The target was a Rieske domain-containing protein: MHDARASGGGDRGSPPGDGDALAVHDGPPPRLRLQGGDVSRRRVARLEDLPAGQPTLVETEGARVVLSRVNDDVFACSDECAHQGGPLSEGRLAGTRLTCPWHGWMYDLKSGTCLMPSRGGPVVTYPVTIEAGEVWIEVP

The starting antibody Fv, with VH and VL each numbered sequentially: VH: QVQLVQSGAEVKKPGASVKVSCKASGYTFTDTFMHWVRQAPGQGLEWMGYIFPKDGDTKYNEKFKGKATMTSDTSASTAYMELSSLRSDDTAVYYCARGGEGDYNTFAYWGQGTTVTVSS VL: DIVMTQSPSTLSASVGDRVTITCKASQSVDNALAWYQQKPGKAPKLLISDASTLQSGVPSRFSGSGSGTEFTLTISSLQPDDFATYFCQQSFSTSWTFGQGTKLEIK

Co-folded model of the target and the binder:
């Protein structure tokens, strides 16, 4: 399994250019054994269906996940703003920054770090891989 | 040493436009937001909007949408704000401002201000 | 927008006085409040962030307190250099708003 756990939203490239994130399964994803808990790999979208520059809400296994396509990369984070739970899927995407529509808290999607305000807590992010044009995420 | 140096005072007639510049030095211009703040004579401070120079993204206070246009030239480390269709109540001092290290929400660095006077 | 209201609008005081300036927010802003000092013809100077964090180079006679909707700036022993206008600013929302200002004048 190619390790897609790198610090959520890092600079890890999306698969079309280099193919370096590819992994390996059709059907129900195998349960991954990771330190601190188990995760599942879920197919959540086709890359071609994700509009560039707009966040897209997907729901998988009861989790609300926002997919954000930036060029050939896709980033995944929780829909829940770390501030007061505002819906990040209704926010504004600019570059790799996603801004909550409620109070304007802005997150770097590569790391989940709150950029504005810098004192803010991070948003939850999920590792993403793209295989044959399908977008997969790892959720707990 | 972070430094923000603004263009000089302007006197304009109603209906004209003005473009104020803010040249930044002492930091990487593309790494942080540049804000614009207005102060009408004898009045308080109003946040007008920001630009992120790396990709040109902007956010405007609703009051100034359609009035202000914020741009930047990364090769010159300079932010710009253009005010269109000037009216006498656009007379104010206009500041560029930047957040402190690791703090984008408070304005630790300010330009010296540019006075724009709009008179008939 | 979050409305920030300062009181008093003007305050007359003498050197050595303890003065307080109040800022009220129209809704909770947690501790996300800054204070600025501005002298005539000059840009504002940041004094305090996060309600109570004194900025580097600001004299220790300045202090801030409060959370939620009510905040104070205190100058414990007023000096001649402190006569200026003071503004609060909420940083809870990135639609930043300022108080209308408090002018501190020499009595």

All structures and binding effects described here were computed, and none was measured.

Round 1 tried VH Phe52Met in CDR-H2, where the phenylalanine lay against target Arg97. The binder carrying it was predicted to underperform the starting design, which stayed the reference. No reliable pose emerged. A flat ring can stack on a guanidinium group, and flexible methionine probably made a poor substitute.

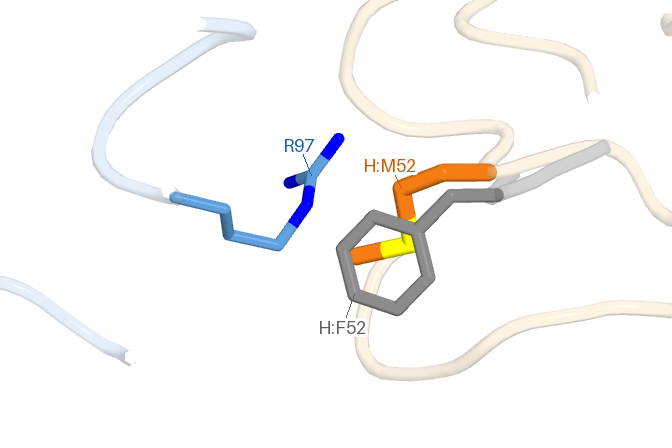
VH Phe52Met beside target Arg97, with the old side chain in gray, the new one in orange and the target in blue. In every panel, a dashed line is a polar contact in that particular model; only those that persist from model to model count as bonds in the text.

Round 2 made VL Trp96Tyr in CDR-L3, replacing an indole that touched target Met116. Compared with the reference, it produced looser predicted binding. The variant could not be placed with confidence, but one possibility is that the hydroxyl was unwelcome beside a nonpolar methionine.

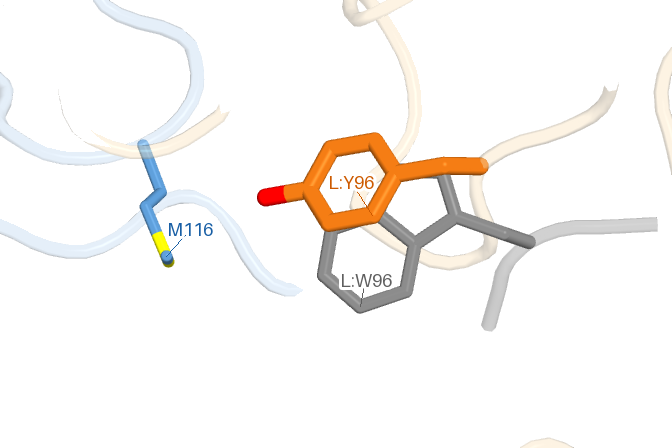
VL Trp96Tyr with target Met116.

Round 3 tested VH Tyr104Asn in CDR-H3, where the tyrosine rested on target Leu115 and Met116. The mutation was a large setback for modelled binding and left the pose uncertain. Short, polar asparagine was probably unable to cover those two hydrophobic side chains.

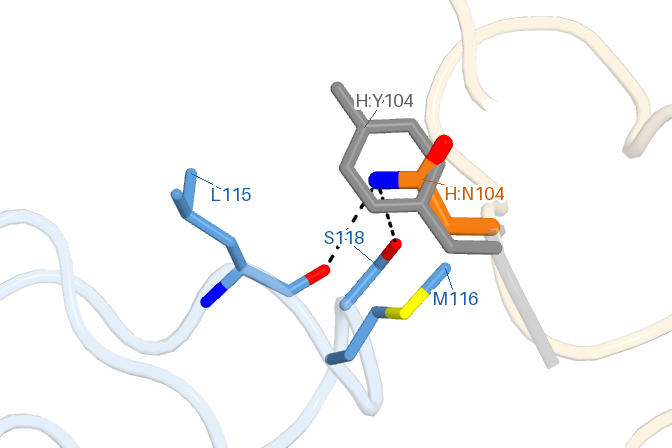
VH Tyr104Asn with target Leu115, Met116 and Ser118.

Round 4 introduced VH Tyr50Ile in CDR-H2, at another residue in contact with target Met116. Set against the reference, the variant's computed binding was inferior. There was no dependable pose to inspect, though a branched aliphatic side chain may have lacked the reach and flat face of the ring.

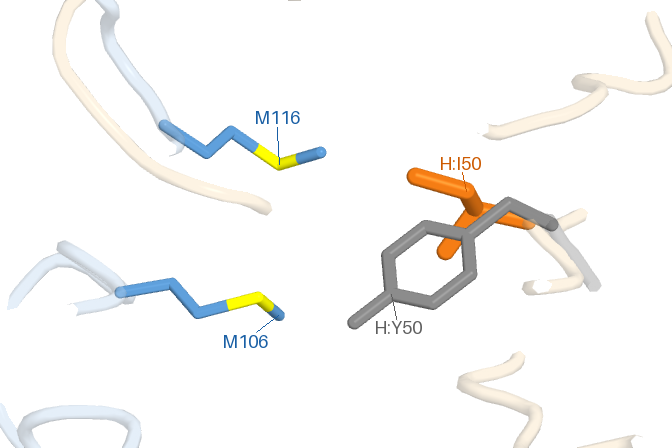
VH Tyr50Ile, laid onto the reference pose, with target Met106 and Met116.

Round 5 tried VH Asn105Asp in CDR-H3, where the asparagine sat against target Pro117. This binder was predicted to outperform the reference and took its place. The aspartate kept the proline contact, the pose shifted, and VH Tyr104 gained a backbone hydrogen bond to target Ser118. The two side chains are nearly the same shape, so the new charge or hydrogen-bonding pattern may have seated the loop better.

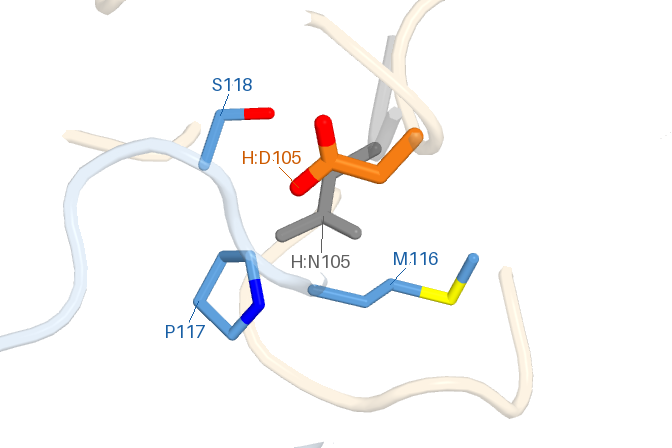
VH Asn105Asp with target Met116, Pro117 and Ser118.

Round 6 made VH Tyr50Arg. In the new reference, this tyrosine touched target Met116 and hydrogen-bonded to target Arg92. The mutation produced far looser predicted binding, with no trustworthy pose. It likely cost twice, removing a ring from the methionine and bringing a positive charge near the target's arginine.

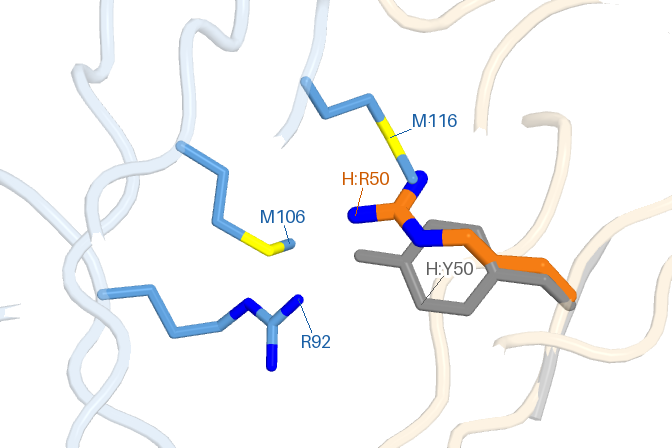
VH Tyr50Arg, laid onto the reference pose, with target Arg92, Met106 and Met116.

Round 7 tested VL Ala32Tyr in CDR-L1, where the alanine only grazed target Arg119. It was an improvement for modelled binding and was carried forward. The tyrosine lay against target Trp105, Pro117 and Arg119, apparently filling space that a methyl group could not. All three of those side chains are common partners for an aromatic ring.

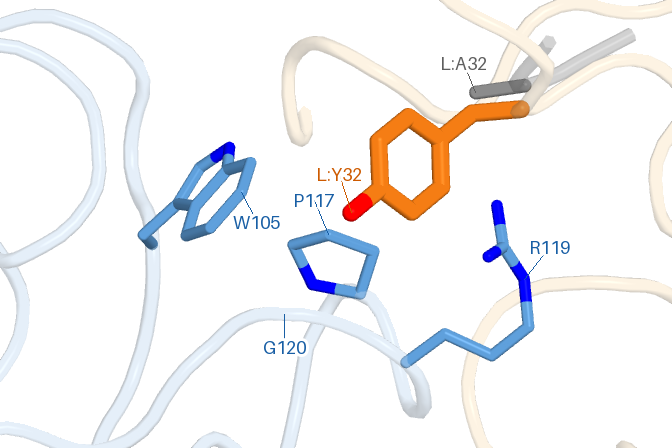
VL Ala32Tyr with target Trp105, Pro117, Arg119 and Gly120.

Round 8 introduced VH Tyr50Phe, taking the hydroxyl off the ring that contacted target Met116. Its computed binding was essentially indistinguishable from that of the reference, so tyrosine stayed. Phenylalanine preserved the methionine contact, suggesting that the ring mattered much more than the hydroxyl.

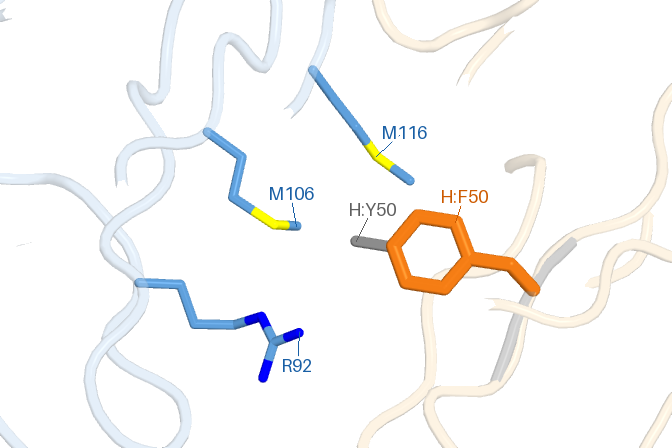
VH Tyr50Phe with target Arg92, Met106 and Met116.

Round 9 tried VL Phe92Glu in CDR-L3. The phenylalanine leaned on target His83 and made a backbone hydrogen bond to target Trp105. The binder with glutamate was predicted to outperform the reference and replaced it. The backbone bond survived, and the new residue hydrogen-bonded to target His83. That histidine seems to have been better served by a polar partner than by packing alone.

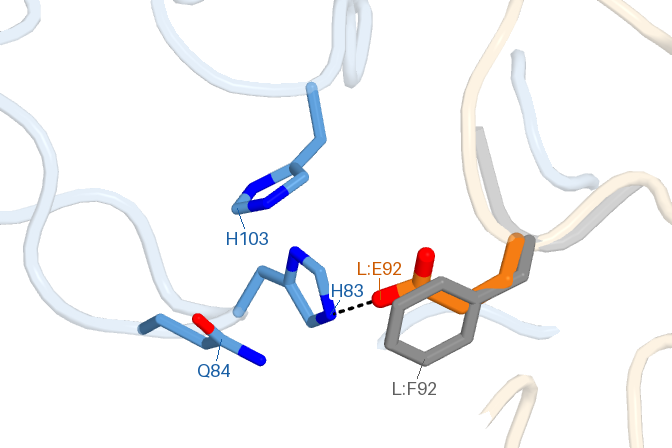
VL Phe92Glu with target His83, Gln84 and His103.

Round 10 made VL Ser91Tyr in CDR-L3, at a serine in marginal contact with target Pro117. It produced roughly equivalent predicted binding and was not kept. Despite its size, the tyrosine also only brushed the proline, so the extra bulk apparently found little to engage.

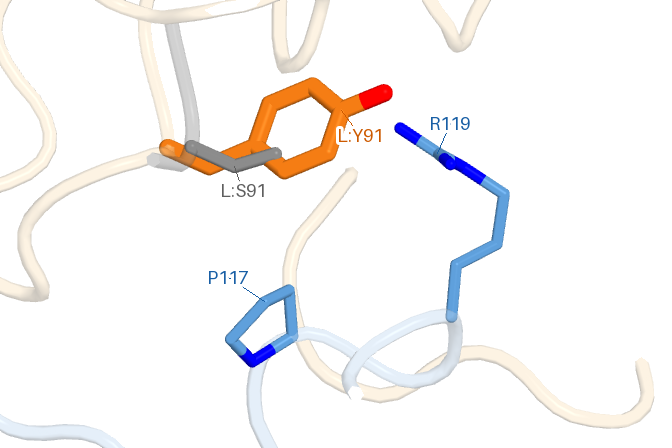
VL Ser91Tyr with target Pro117 and Arg119.

Round 11 tested VL Ser93Asn in the same loop, where the serine scarcely reached target His103. This was a neutral change for modelled binding, and the reference stood. Asparagine made fuller contact with the histidine, but neighbouring VL Thr94 lost its hydrogen bond to the backbone of target Gly104 and its contact with target Met116. The gain and the losses may have cancelled.

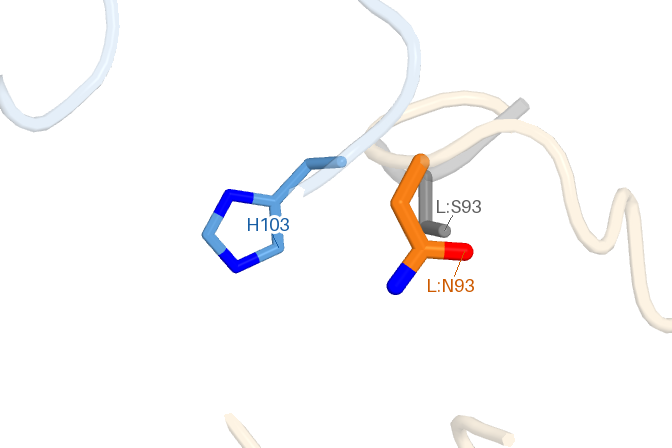
VL Ser93Asn with target His103.

Round 12 introduced VH Tyr104Phe. The tyrosine covered target Leu115 and Met116 and had a backbone hydrogen bond to target Ser118. Set against the reference, the variant showed about the same computed binding and was not adopted. All of those contacts persisted, implying that the hydroxyl added little.

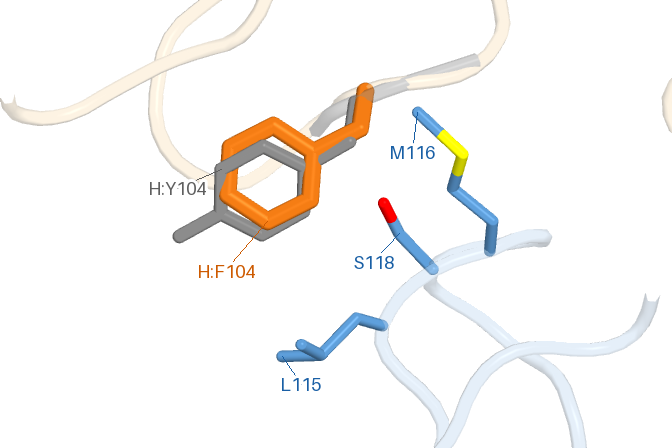
VH Tyr104Phe with target Leu115, Met116 and Ser118.

Round 13 tried VH Tyr104Arg, exchanging the same ring on target Leu115 and Met116 for a long, charged side chain. This binder was predicted to match the reference, which was retained. Arginine gave up the methionine contact, but it lay along target Leu115, hydrogen-bonded to that residue's backbone and kept the backbone bond to target Ser118. Its aliphatic stem probably supplied packing that asparagine could not, although asparagine was tested in an earlier background.

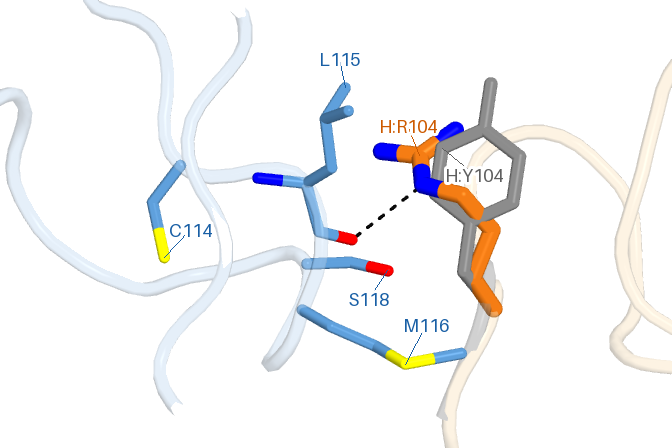
VH Tyr104Arg with target Cys114, Leu115, Met116 and Ser118.

Round 14 made VL Trp96Phe, at the tryptophan that still rested on target Met116. Compared with the reference, it produced tighter predicted binding and was carried forward. Phenylalanine touched the same methionine, so the contacts alone did not explain the gain. A compact, wholly nonpolar ring may have fitted best. That would agree with the tyrosine result in round 2, though the binder had changed since then.

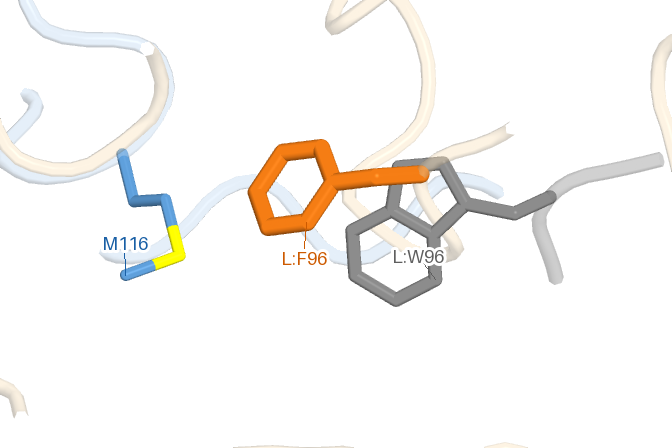
VL Trp96Phe with target Met116.

Round 15 tested VH Asp103Tyr in CDR-H3, where the aspartate made only glancing contact with target Ser118. The mutation was neutral for modelled binding and was left out. Tyrosine settled against target Ser118 and Arg119, and VL Tyr32 picked up target Gly120, but VH Gly102 lost its backbone hydrogen bond to target Ser118. The added packing may simply have paid for the lost bond.

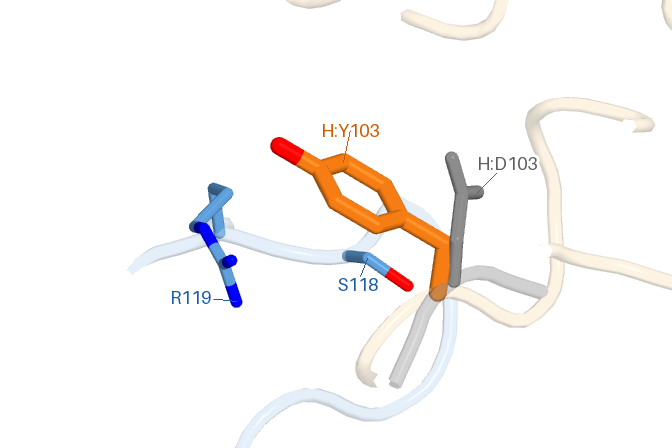
VH Asp103Tyr with target Ser118 and Arg119.

Round 16 introduced VH Tyr50Lys, at a ring that by then contacted both target Met106 and Met116. Against the reference, its computed binding was far inferior. Lysine hardly reached target Met116, and elsewhere VL Glu92 lost its packing against target His83. A flexible, charged side chain was probably a poor replacement for a ring on this hydrophobic patch, as with arginine earlier.

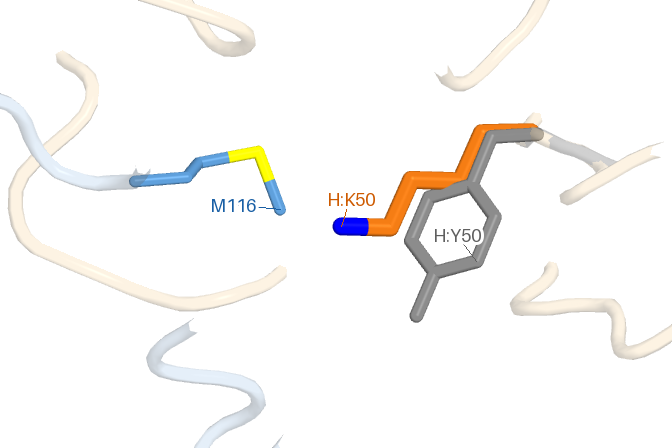
VH Tyr50Lys with target Met116, the reference binder laid onto the variant's pose.

The best design overall was the reference from round 14, carrying VH Asn105Asp + VL Ala32Tyr + VL Phe92Glu + VL Trp96Phe. It had a confidently modelled interface and was predicted to bind far better than the start.

Its sequence: VH: QVQLVQSGAEVKKPGASVKVSCKASGYTFTDTFMHWVRQAPGQGLEWMGYIFPKDGDTKYNEKFKGKATMTSDTSASTAYMELSSLRSDDTAVYYCARGGEGDYDTFAYWGQGTTVTVSS VL: DIVMTQSPSTLSASVGDRVTITCKASQSVDNYLAWYQQKPGKAPKLLISDASTLQSGVPSRFSGSGSGTEFTLTISSLQPDDFATYFCQQSESTSFTFGQGTKLEIK

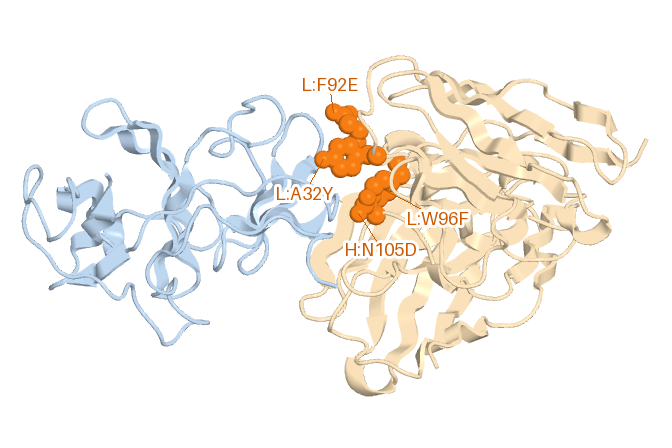
The whole final complex, with the target in pale blue, the binder in pale orange and the side chains that differ from the start as orange spheres.

Taken together, the predictions favored a binder that surrounded target Met116 and nearby Met106 and Leu115 with aromatic rings, supplied by VH Phe33, VH Tyr50, VH Tyr104 and VL Phe96. At VH 50, tyrosine and phenylalanine did about equally well. VH 104 accepted either of those rings or a long arginine, while VL 96 did best with phenylalanine. A tyrosine at VL 32 extended the packing across target Trp105, Pro117 and Arg119.

Around that core, the favored design used acidic side chains. In the final model, VH Asp105 hydrogen-bonded to both the side chain and the backbone of target Ser118, and VL Glu92 to target His83. VH Asp55 formed a salt bridge with target Arg97, VH Asp57 with target Arg92 and Arg97, and VL Asp50 with target Arg119, while VH Phe52 gave target Arg97 a ring to lie against. Backbone hydrogen bonds tied CDR-H3 to target Ser118, and VL Glu92 and Thr94 to the target stretch from His103 to Trp105. The salt-bridging aspartates, VH Phe33 and VL Thr94 were never mutated, so their importance was inferred from the modelled contacts only.

The predictions argued most strongly against a positive charge at VH 50 and a short polar residue such as asparagine at VH 104. They also disfavored isoleucine at VH 50, methionine at VH 52 and tyrosine at VL 96. The larger side chains tried at VL 91, VL 93 and VH 103 brought no predicted benefit, apparently because they either added little contact or gained it at the cost of a neighbour's hydrogen bond.